# Designing a minibinder for a Knr4/Smi1-like domain

The target is a Knr4/Smi1-like domain-containing protein from Pseudomonadota.

Target sequence: MNSELIKYLHSVYPELPIDLGYMKGYSDEEIGKIEHLYDIKVKDQLYDFLTSIGRCSGGLFGDDPLFFYRNGQTVRGNILYQDALRDELPSIQEYNLRKQKALFISVESYTQYFFLLTESDDPNRVYQYDENEETIEATDWDLKNYLRYIVNVYTRNYKIKAPFNESGELIII

Starting binder sequence: SRARRDEIIDIALEALDERLDRAIEDGADADDEDELLKALVDIIRDIRRARRSTGSIEALRRAL

The two are predicted to dock like this:
């Protein structure tokens, strides 16, 4: 577990109850399965995140807006959802972004999809796909700054905080 | 549109489930996680190819 990452995320809302005992990530072997299934590269900040809390955040995150903690979605559905979103990107831009291996991480306001380009020169950069305007823009967030913003805006504003055991799965078929 | 996306996902999911079931019937060991993973990866690659070679939902449905 990367305790430096956890402290960084928690620091924006120190009063938020969290439970380290519920925090659960993926092993290095499981990371390899994720890369294979989703056709992505897991390195740098995405690696730190997935290996520390990718299954369960111990209360830092709920099932909204991040895709990682949605226990009602199947792995098969998750993969196909990623593929459908990924295929929409070329129809918006002339360039094919498939070689950069996008991974969508969240949807905000039902129309704003955020993603990484996991095999690009800047694999930590968060990009924003606006489904309504049909635009793609690089944001000023890297992944860990985006996650910290999610704690500060979404987790802080939950009427009832996410349970410590709010969890999801990327690889169990 | 979201409706179109959801329909594409539904078509693909139905095909994925049917093809995985056939792979298990044809001898893939349902208790062997590595064997299931390999079968799933192959099926997903085929579905990806079909989605990229067709230009309409009707063509996708026929291809899968």
């Amino acid at each position: 577990m990367n305790s430096e990452l956890i402290k960084y995320l928690h620091s924006v809302y120190p009063e938020l109850p969290i439970d380290l005992g519920y925090m659960k990530g993926y092993s290095d072997e499981e990371i390899g399965k994720i890369e294979h299934l989703y056709d992505i590269k897991v390195k740098d900040q995405l690696y730190d995140f997935l290996t520390s809390i990718g299954r369960c955040s111990g209360g830092l995150f709920g099932d909204d807006p991040l895709f990682f903690y949605r226990n009602g979605q199947t792995v098969r559905g998750n993969i196909l959802y990623q593929d459908a979103l990924r295929d929409e990107l070329p129809s918006i831009q002339e360039y094919n972004l498939r070689k950069q291996k996008a991974l969508f991480i969240s949807v905000e306001s039902y129309t704003q999809y955020f993603f990484l380009l996991t095999e690009s020169d800047d694999p930590n950069r968060v990009y924003q796909y606006d489904e309504n305007e049909e635009t793609i823009e690089a944001t000023d967030w890297d992944l860990k700054n985006y996650l910290r913003y999610i704690v500060n805006v979404y987790t802080r504003n939950y009427k009832i905080k996410a349970p410590f055991n709010e969890s999801g799965e990327l690889i169990i078929i | 549109s979201r409706a179109r996306r959801d329909e594409i996902i539904d078509i693909a999911l139905e095909a994925l489930d049917e093809r995985l079931d056939r792979a298990i019937e044809d001898g893939a060991d349902a208790d062997d996680e590595d064997e299931l993973l390999k079968a799933l990866v192959d099926i997903i690659r085929d579905i990806r190819r079909a989605r990229r070679s067709t230009g309409s939902i009707e063509a996708l449905r026929r291809a899968l």

Every structure and effect on binding described here comes from computation, not experiment.

## The charged end of the interface

Does the binder replacement Arg52→Tyr move predicted binding up, down, or leave it flat?

Result: Down, sharply. On the binder's second helix, Arg52 forms a salt bridge with target Asp87 and rests against target Arg98. Tyrosine keeps the Arg98 contact but has no charge to offer the aspartate, which probably contributes to the drop.

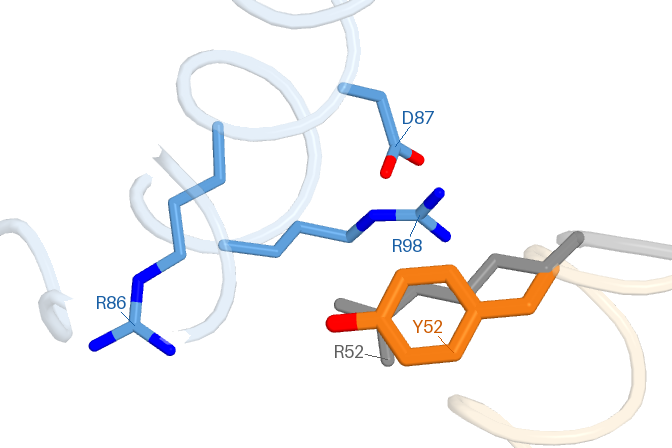
Arg52→Tyr beside target Arg86, Asp87 and Arg98, with the old side chain gray, the new one orange and target residues blue. The close-ups each come from a single predicted structure, whose polar contacts are dashed; the text counts only contacts that most of the models share.

How does Ser1→Ala/Arg5→His/Ile44→Met change predicted binding?

Result: It erodes binding severely, and the mutant cannot be placed reliably on the target. Binder Ser1 has no stable contact, and Ile44 touches target Ile79. Arg5, on the first helix, bridges to target Glu88 and Glu131 and hydrogen-bonds to Tyr113. Histidine, shorter and mostly neutral, is a plausible culprit, though it is not tested alone.

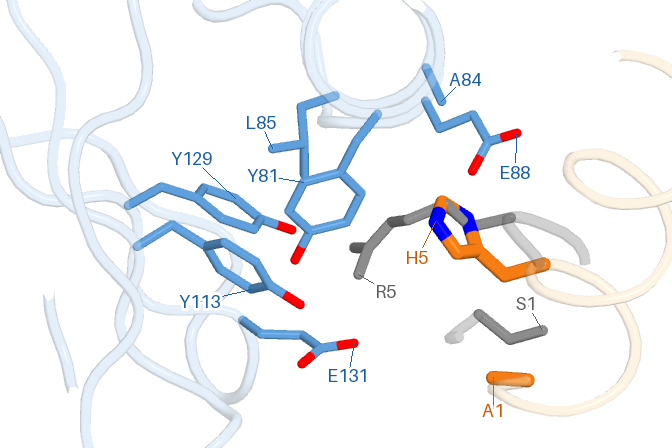
Arg5→His and Ser1→Ala, with target residues including Glu88, Tyr113 and Glu131.

Does Asp34→Val/Arg48→Leu/Arg51→Lys show enhanced predicted affinity over the running best?

Result: No, greatly diminished. Leu48 still touches target Asp83, but gives up arginine's salt bridge there and its hydrogen bond to the target's Leu37 backbone. Lys51 keeps the bridges to Asp83 and Asp87 while losing packing and a backbone hydrogen bond. Asp34 only grazed the target, so the lost arginines are the likelier cause.

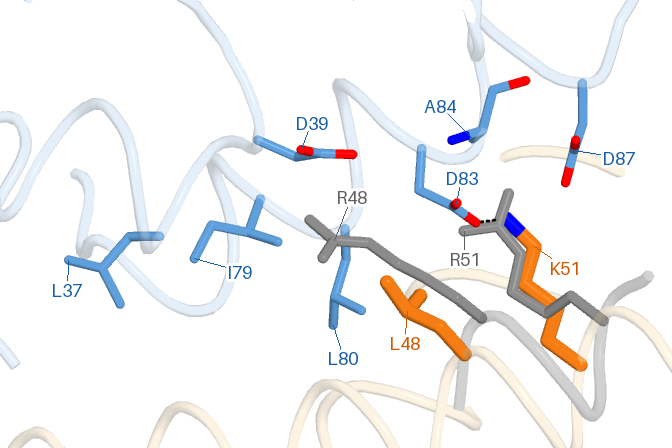
Arg48→Leu and Arg51→Lys, with target residues including Leu37, Asp83 and Asp87.

## A binder loop and the helix around target Leu80

Up, down, or flat: where does Ala28→Val take predicted binding?

Result: Up, and this mutant becomes the running best. Position 28 lies in a binder loop, where neither side chain holds a contact with the target. Elsewhere, binder Arg5 stops touching target Ala84. The contacts do not explain the gain.

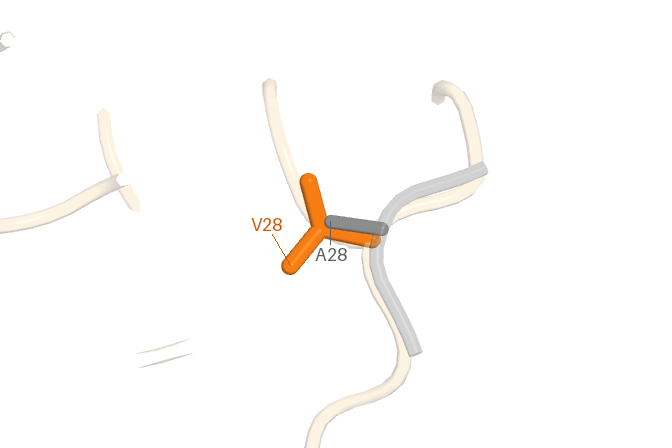
Ala28→Val, with no target residue near enough to be drawn.

What does Ile9→Phe do to predicted binding?

Result: It weakens binding. Binder Ile9, on the first helix, nestles against target Leu80, Tyr81 and Ala84. Phenylalanine trades Ala84 for Gly77, and farther away binder Arg52 loses its bridge to Asp87. The ring may be too bulky for this nonpolar patch.

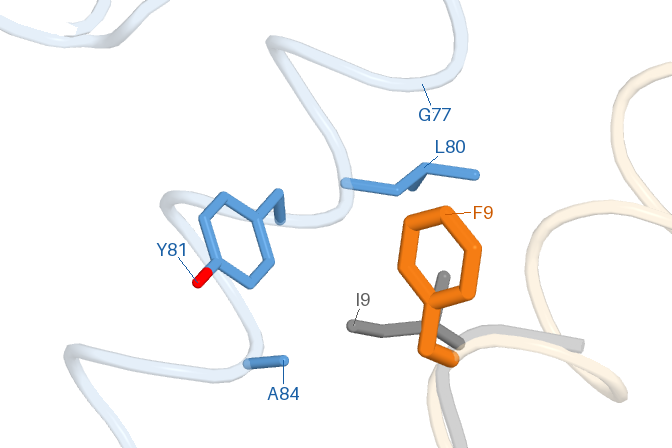
Ile9→Phe among target Gly77, Leu80, Tyr81 and Ala84.

Is Arg51→Trp predicted to bind more tightly than the running best?

Result: No, less tightly. Tryptophan lies against target Asp83, Ala84 and Asp87, but lacks arginine's salt bridge to Asp87 and hydrogen bond to the Asp83 backbone. Binder Arg4 picks up a bridge to Asp87, while Arg52 and Glu33 lose their bridges. A large aromatic ring seems a poor match for this acidic surface.

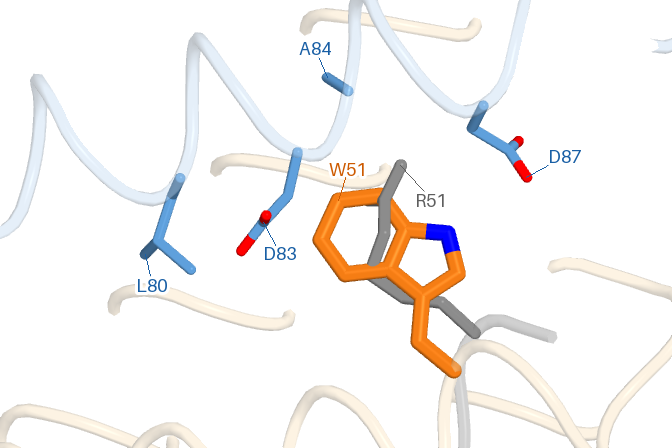
Arg51→Trp beside target Leu80, Asp83, Ala84 and Asp87.

Does predicted binding rise, fall, or stay flat with Ile9→Val/Asp17→Asn/Arg49→Glu/Arg51→Val?

Result: Flat, so the running best stands. Val9 holds target Leu80 and Tyr81 without reaching Ala84, and Asn17 turns a salt bridge with target Arg76 into a hydrogen bond. Position 49 has no stable contact either way, and Val51 merely brushes Asp87. Arg51 can thus be spared in this combination, although gains and losses may be cancelling.

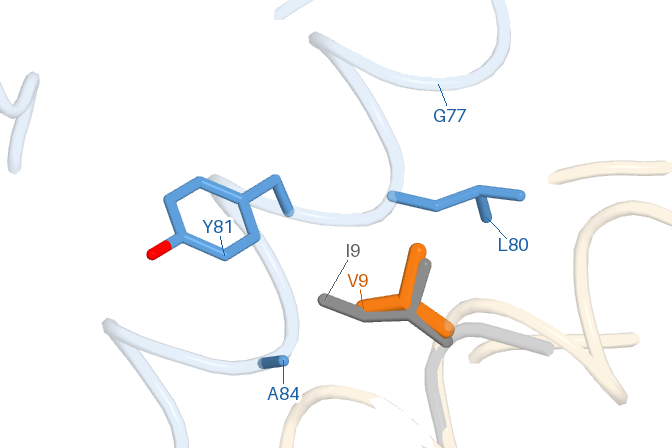
Ile9→Val among target Gly77, Leu80, Tyr81 and Ala84.

How does Arg5→Ser/Leu37→Tyr/Arg48→Ile/Arg51→Asp alter predicted binding?

Result: It erodes binding drastically, leaving no dependable model of the complex. The three arginines had paired with target Glu88, Glu131, Asp83 and Asp87, and Asp51 would bring a negative charge to that acidic region. Binder Leu37, which touched target Lys33 and Leu37, also grows bulkier. Lost charge pairing is a reasonable explanation, but no single replacement can be blamed.

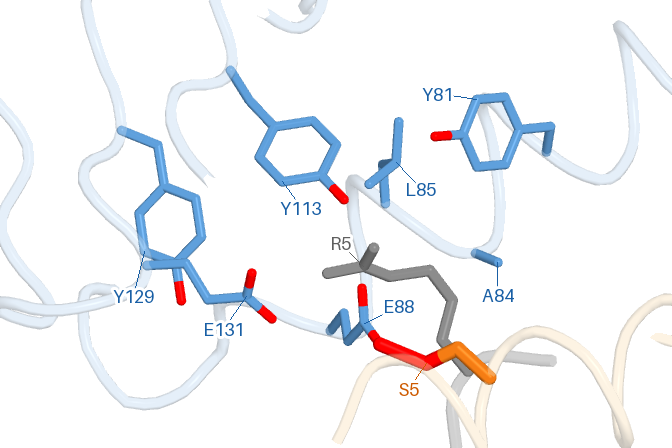
Arg5→Ser, with target residues including Glu88, Tyr113 and Glu131.

Does Leu13→Arg/Leu20→Phe/Leu36→Phe enhance predicted affinity over the running best?

Result: No, it diminishes it. Binder Leu13 lies against target Arg76 and Leu80, whereas arginine keeps only Leu80. Phe20 makes fuller contact with Arg76, and Phe36 touches target Ile173 as leucine did. Putting a positive charge near Arg76 may be the main cost.

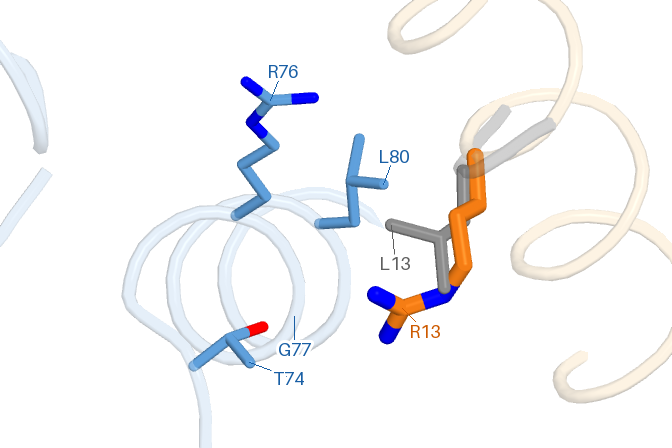
Leu13→Arg near target Thr74, Arg76, Gly77 and Leu80.

Up, down, or flat: how does Glu14→Ala/Leu36→Val/Arg48→Gln/Arg51→Ala affect predicted binding?

Result: Down. Gln48 hydrogen-bonds to target Asp83 in place of a salt bridge, Ala51 loses hold of the target, and binder Arg52 lets go of Asp87. Val36 hardly reaches Ile173, and position 14 has no stable contact. The two target aspartates lose their charged partners, which likely matters most.

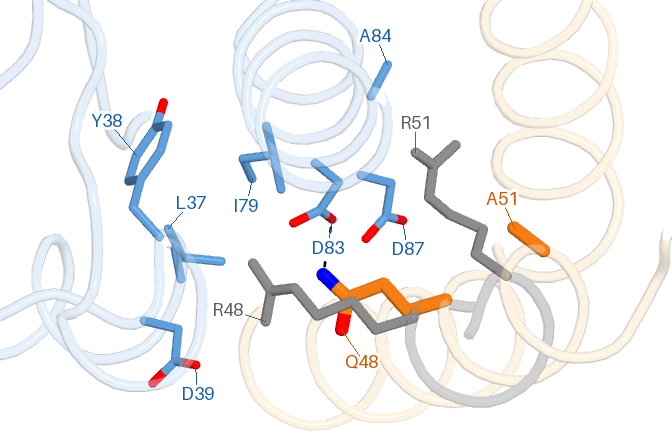
Arg48→Gln and Arg51→Ala, with target residues including Asp83, Ala84 and Asp87.

## Around target Arg76, Leu37 and Ile173

What effect does Leu16→Ile/Leu20→Phe/Leu36→Lys/Leu37→Asn have on predicted binding?

Result: It leaves binding about as is, and the mutant is not kept. Ile16 preserves leucine's contacts with target Arg76 and Leu80, while Phe20 reaches Arg76 and Ile173. Lys36 only skims Ile173, and Asn37 keeps target Lys33 but loses target Leu37. Either these two positions tolerate polar residues or the added phenylalanine compensates.

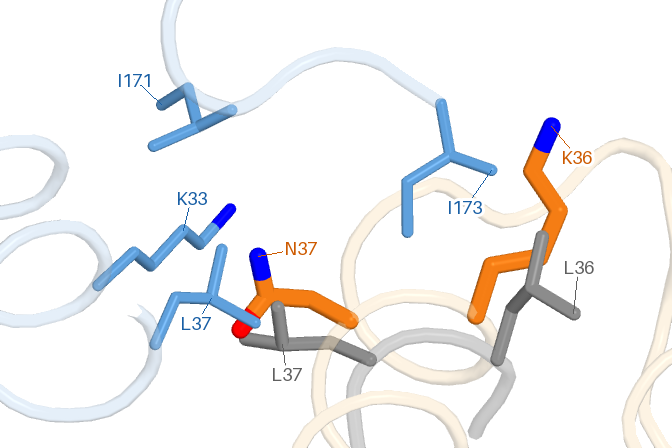
Leu37→Asn and Leu36→Lys near target Lys33, Leu37, Ile171 and Ile173.

Is predicted affinity higher with Leu16→Lys than in the running best?

Result: No, far lower, and the binder has no trustworthy placement. Leu16, on the first helix, covers target Leu80 and lies against Arg76. Lysine would bring a charge to that nonpolar contact, beside a target residue of the same sign. This probably explains why it fares so differently from isoleucine.

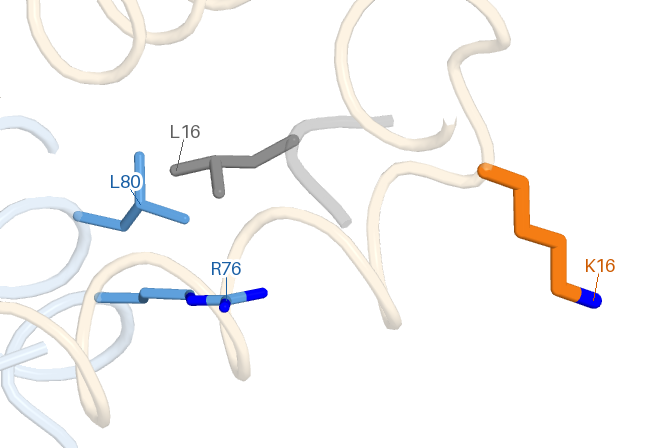
Leu16→Lys laid onto the earlier design's pose, beside target Arg76 and Leu80.

Does Asp17→Asn/Leu37→Val/Leu60→Phe send predicted binding up, down, or neither?

Result: Up, and all three replacements enter the running best. Val37 keeps target Lys33 and Leu37 and adds Ile173, which binder Leu36 releases. Asn17 hydrogen-bonds to target Arg76, and Phe60, on the third helix, has no stable target contact. Valine may fit more neatly, but the credit cannot be divided. Binder Arg52 loses its Asp87 bridge here too, so that loss alone is unlikely to explain the Tyr52 result.

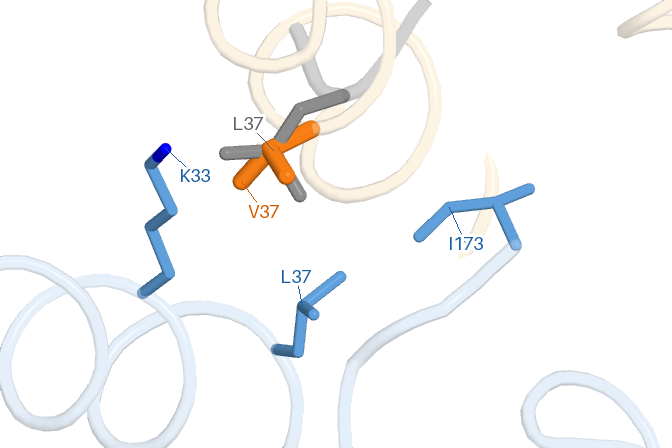
Leu37→Val beside target Lys33, Leu37 and Ile173.

How does Arg2→Met/Ile9→Leu/Leu13→Arg/Leu40→Phe change predicted binding?

Result: It erodes binding. Met2 forfeits a salt bridge to target Glu131 and a hydrogen bond to the Tyr110 backbone. Arg13 again loses Arg76, and now scarcely meets Leu80. Leu9 retains isoleucine's partners, and Phe40 adds Arg76 and Ile79 to target Leu37 and Ile173. Its wider reach apparently cannot offset the other changes.

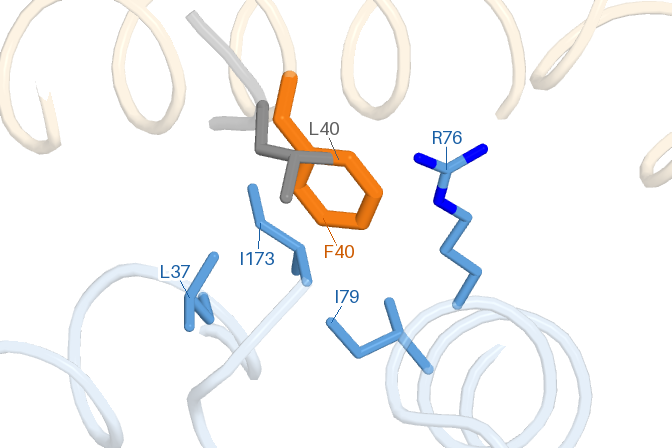
Leu40→Phe among target Leu37, Arg76, Ile79 and Ile173.

## The nonpolar center and its edges

Does Ile9→Val/Glu33→Pro/Leu40→Ile/Ile44→Val show enhanced predicted affinity over the running best?

Result: Yes, enhanced, and all four are carried forward. Val9 keeps target Leu80 and Tyr81, and Ile40 keeps Leu37 and Ile173. Val44 adds Leu80 to its Ile79 contact, and binder Ile47 now reaches Leu80 too. Pro33 gives up a bridge to target Lys33, and binder Arg2 loses its bridge to Glu131, while Arg52 regains Asp87. Compact, branched side chains may let the helices settle closer, though none is tested separately here.

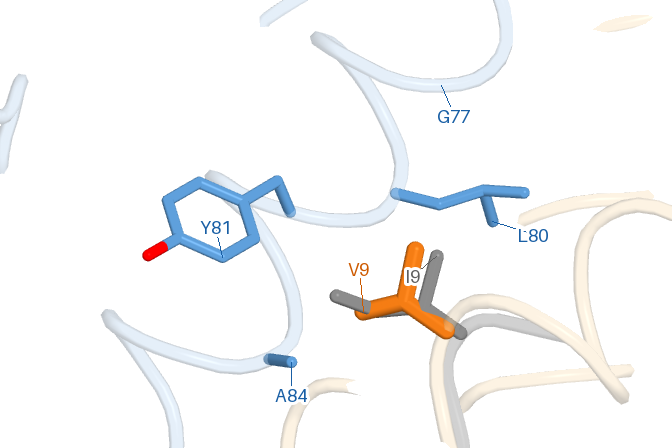
Ile9→Val beside target Gly77, Leu80, Tyr81 and Ala84.

Up, down, or flat: what does Ile40→Val do to predicted binding?

Result: Flat, and Ile40 stays. From the binder's second helix, valine touches target Leu37 and Ile173 just as isoleucine does, although binder Ile47 slips off Leu80. Either branched side chain seems sufficient for this patch.

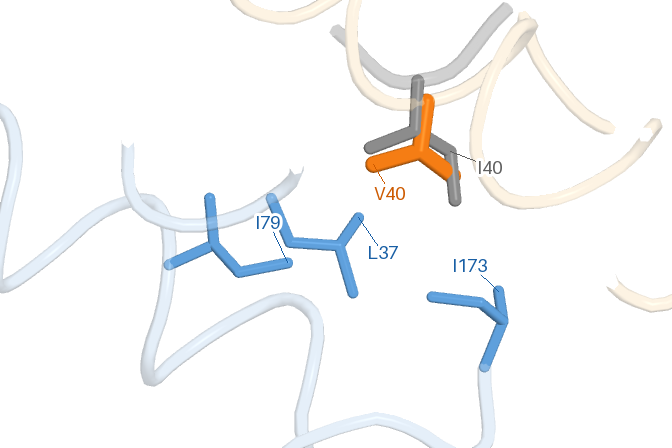
Ile40→Val near target Leu37, Ile79 and Ile173.

How does predicted binding respond to Leu16→Tyr/Arg48→Lys/Arg51→Lys?

Result: It falls steeply. Both lysines keep their salt bridges, but Lys51 loses packing and the hydrogen bond to the target's Asp83 backbone, and Lys48 sits near the like-charged Arg86. Tyr16 still meets target Arg76 and Leu80, while binder Val44 and Ile47 both leave Leu80. The ring may wedge the surfaces apart, or lysine may lack arginine's broad hydrogen-bonding head. Retaining the charges is evidently not enough in this mutant.

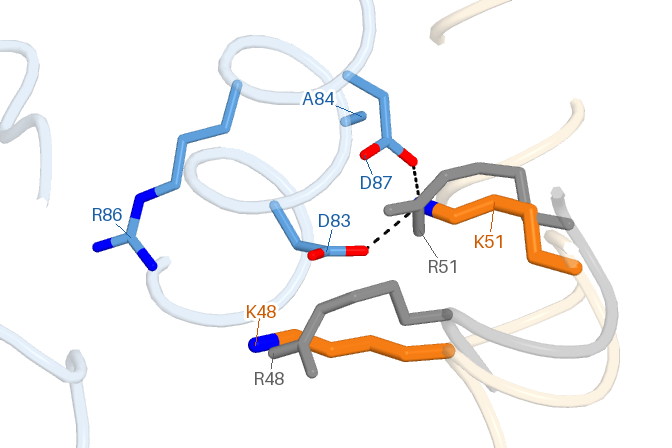
Arg51→Lys and Arg48→Lys beside target Asp83, Ala84, Arg86 and Asp87.

Does Glu7→Ala/Leu36→Ile/Lys38→Glu/Thr54→Ser raise predicted affinity above the running best?

Result: No, it is comparable, and nothing is carried forward. Glu38 gains packing and a hydrogen bond with target His36, while Ile36 has only a glancing contact with Ile173. Binder positions 7 and 54 have no stable contact before or after. The changes at this edge may be minor or may offset each other.

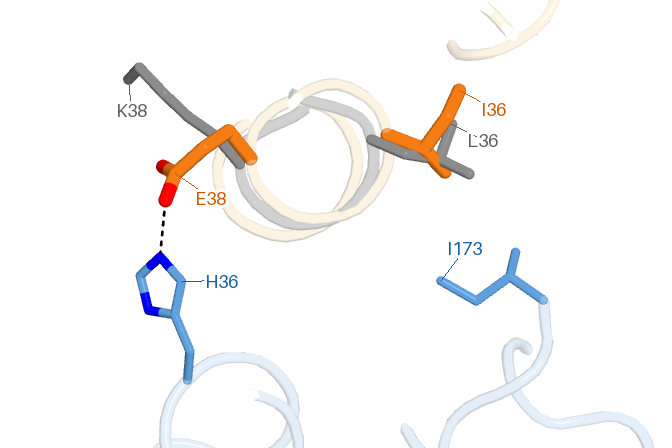
Leu36→Ile and Lys38→Glu near target His36 and Ile173.

Does Val9→Leu move predicted binding up, down, or not at all?

Result: Down. Leucine touches the same target residues, Leu80 and Tyr81, but other contacts shift. Binder Val44 gains Asp83, while Arg5 leaves Tyr81, Leu36 leaves Ile173 and Ile40 leaves target Leu37. As with phenylalanine, bulk farther from the backbone may disturb how the binder sits.

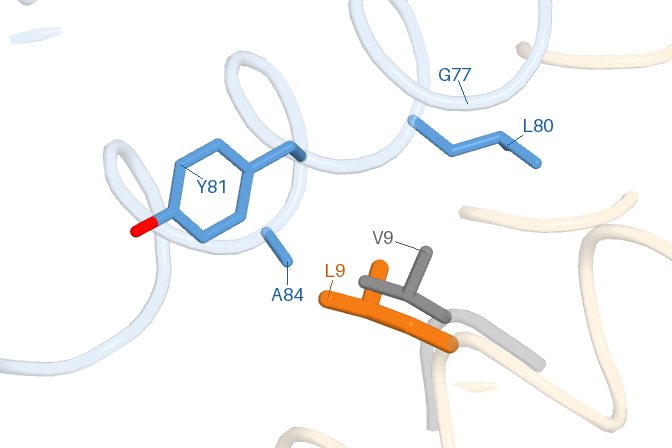
Val9→Leu among target Gly77, Leu80, Tyr81 and Ala84.

## The whole interface

The best design overall carries Ile9→Val/Asp17→Asn/Ala28→Val/Glu33→Pro/Leu37→Val/Leu40→Ile/Ile44→Val/Leu60→Phe. It is predicted to bind far better than the starting design, with a confidently modelled interface.

Final binder sequence: SRARRDEIVDIALEALNERLDRAIEDGVDADDPDELVKAIVDIVRDIRRARRSTGSIEAFRRAL

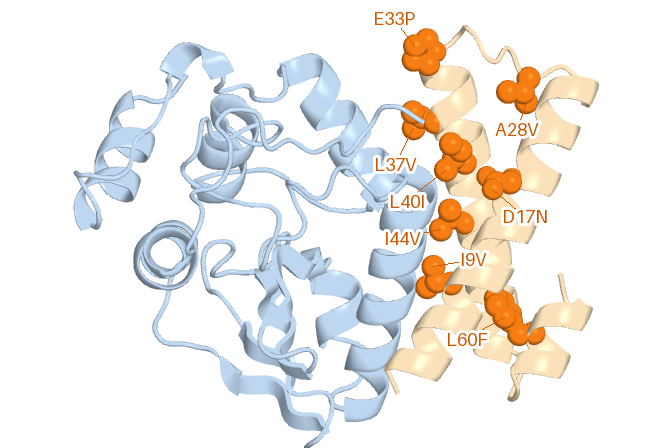
The final complex, with the target pale blue, the binder pale orange and side chains that differ from the start as orange spheres.

The predictions favor a compact nonpolar center. Binder Val9, Ala12, Leu13, Leu16, Val44 and Ile47 gather around target Leu80, while Val37, Ile40 and Val41 cover target Leu37. Position 9 prefers valine or isoleucine to leucine or phenylalanine, and position 40 accepts isoleucine or valine. Near target Arg76, neutral Asn17 serves as a hydrogen-bonding partner, while positive charges at binder positions 13 and 16 are best avoided.

On the acidic side, the predictions favor arginines: binder Arg5 for target Glu88 and Glu131, Arg48 for Asp83, Arg51 for both Asp83 and Asp87, and Arg52 for Asp87. Every mutant lacking Arg5 or Arg48 fares worse, though always with other replacements present, and Arg51 is dispensable in one combination. Aromatic rings at 51 or 52 are disfavored, and lysine should not be assumed to stand in for arginine.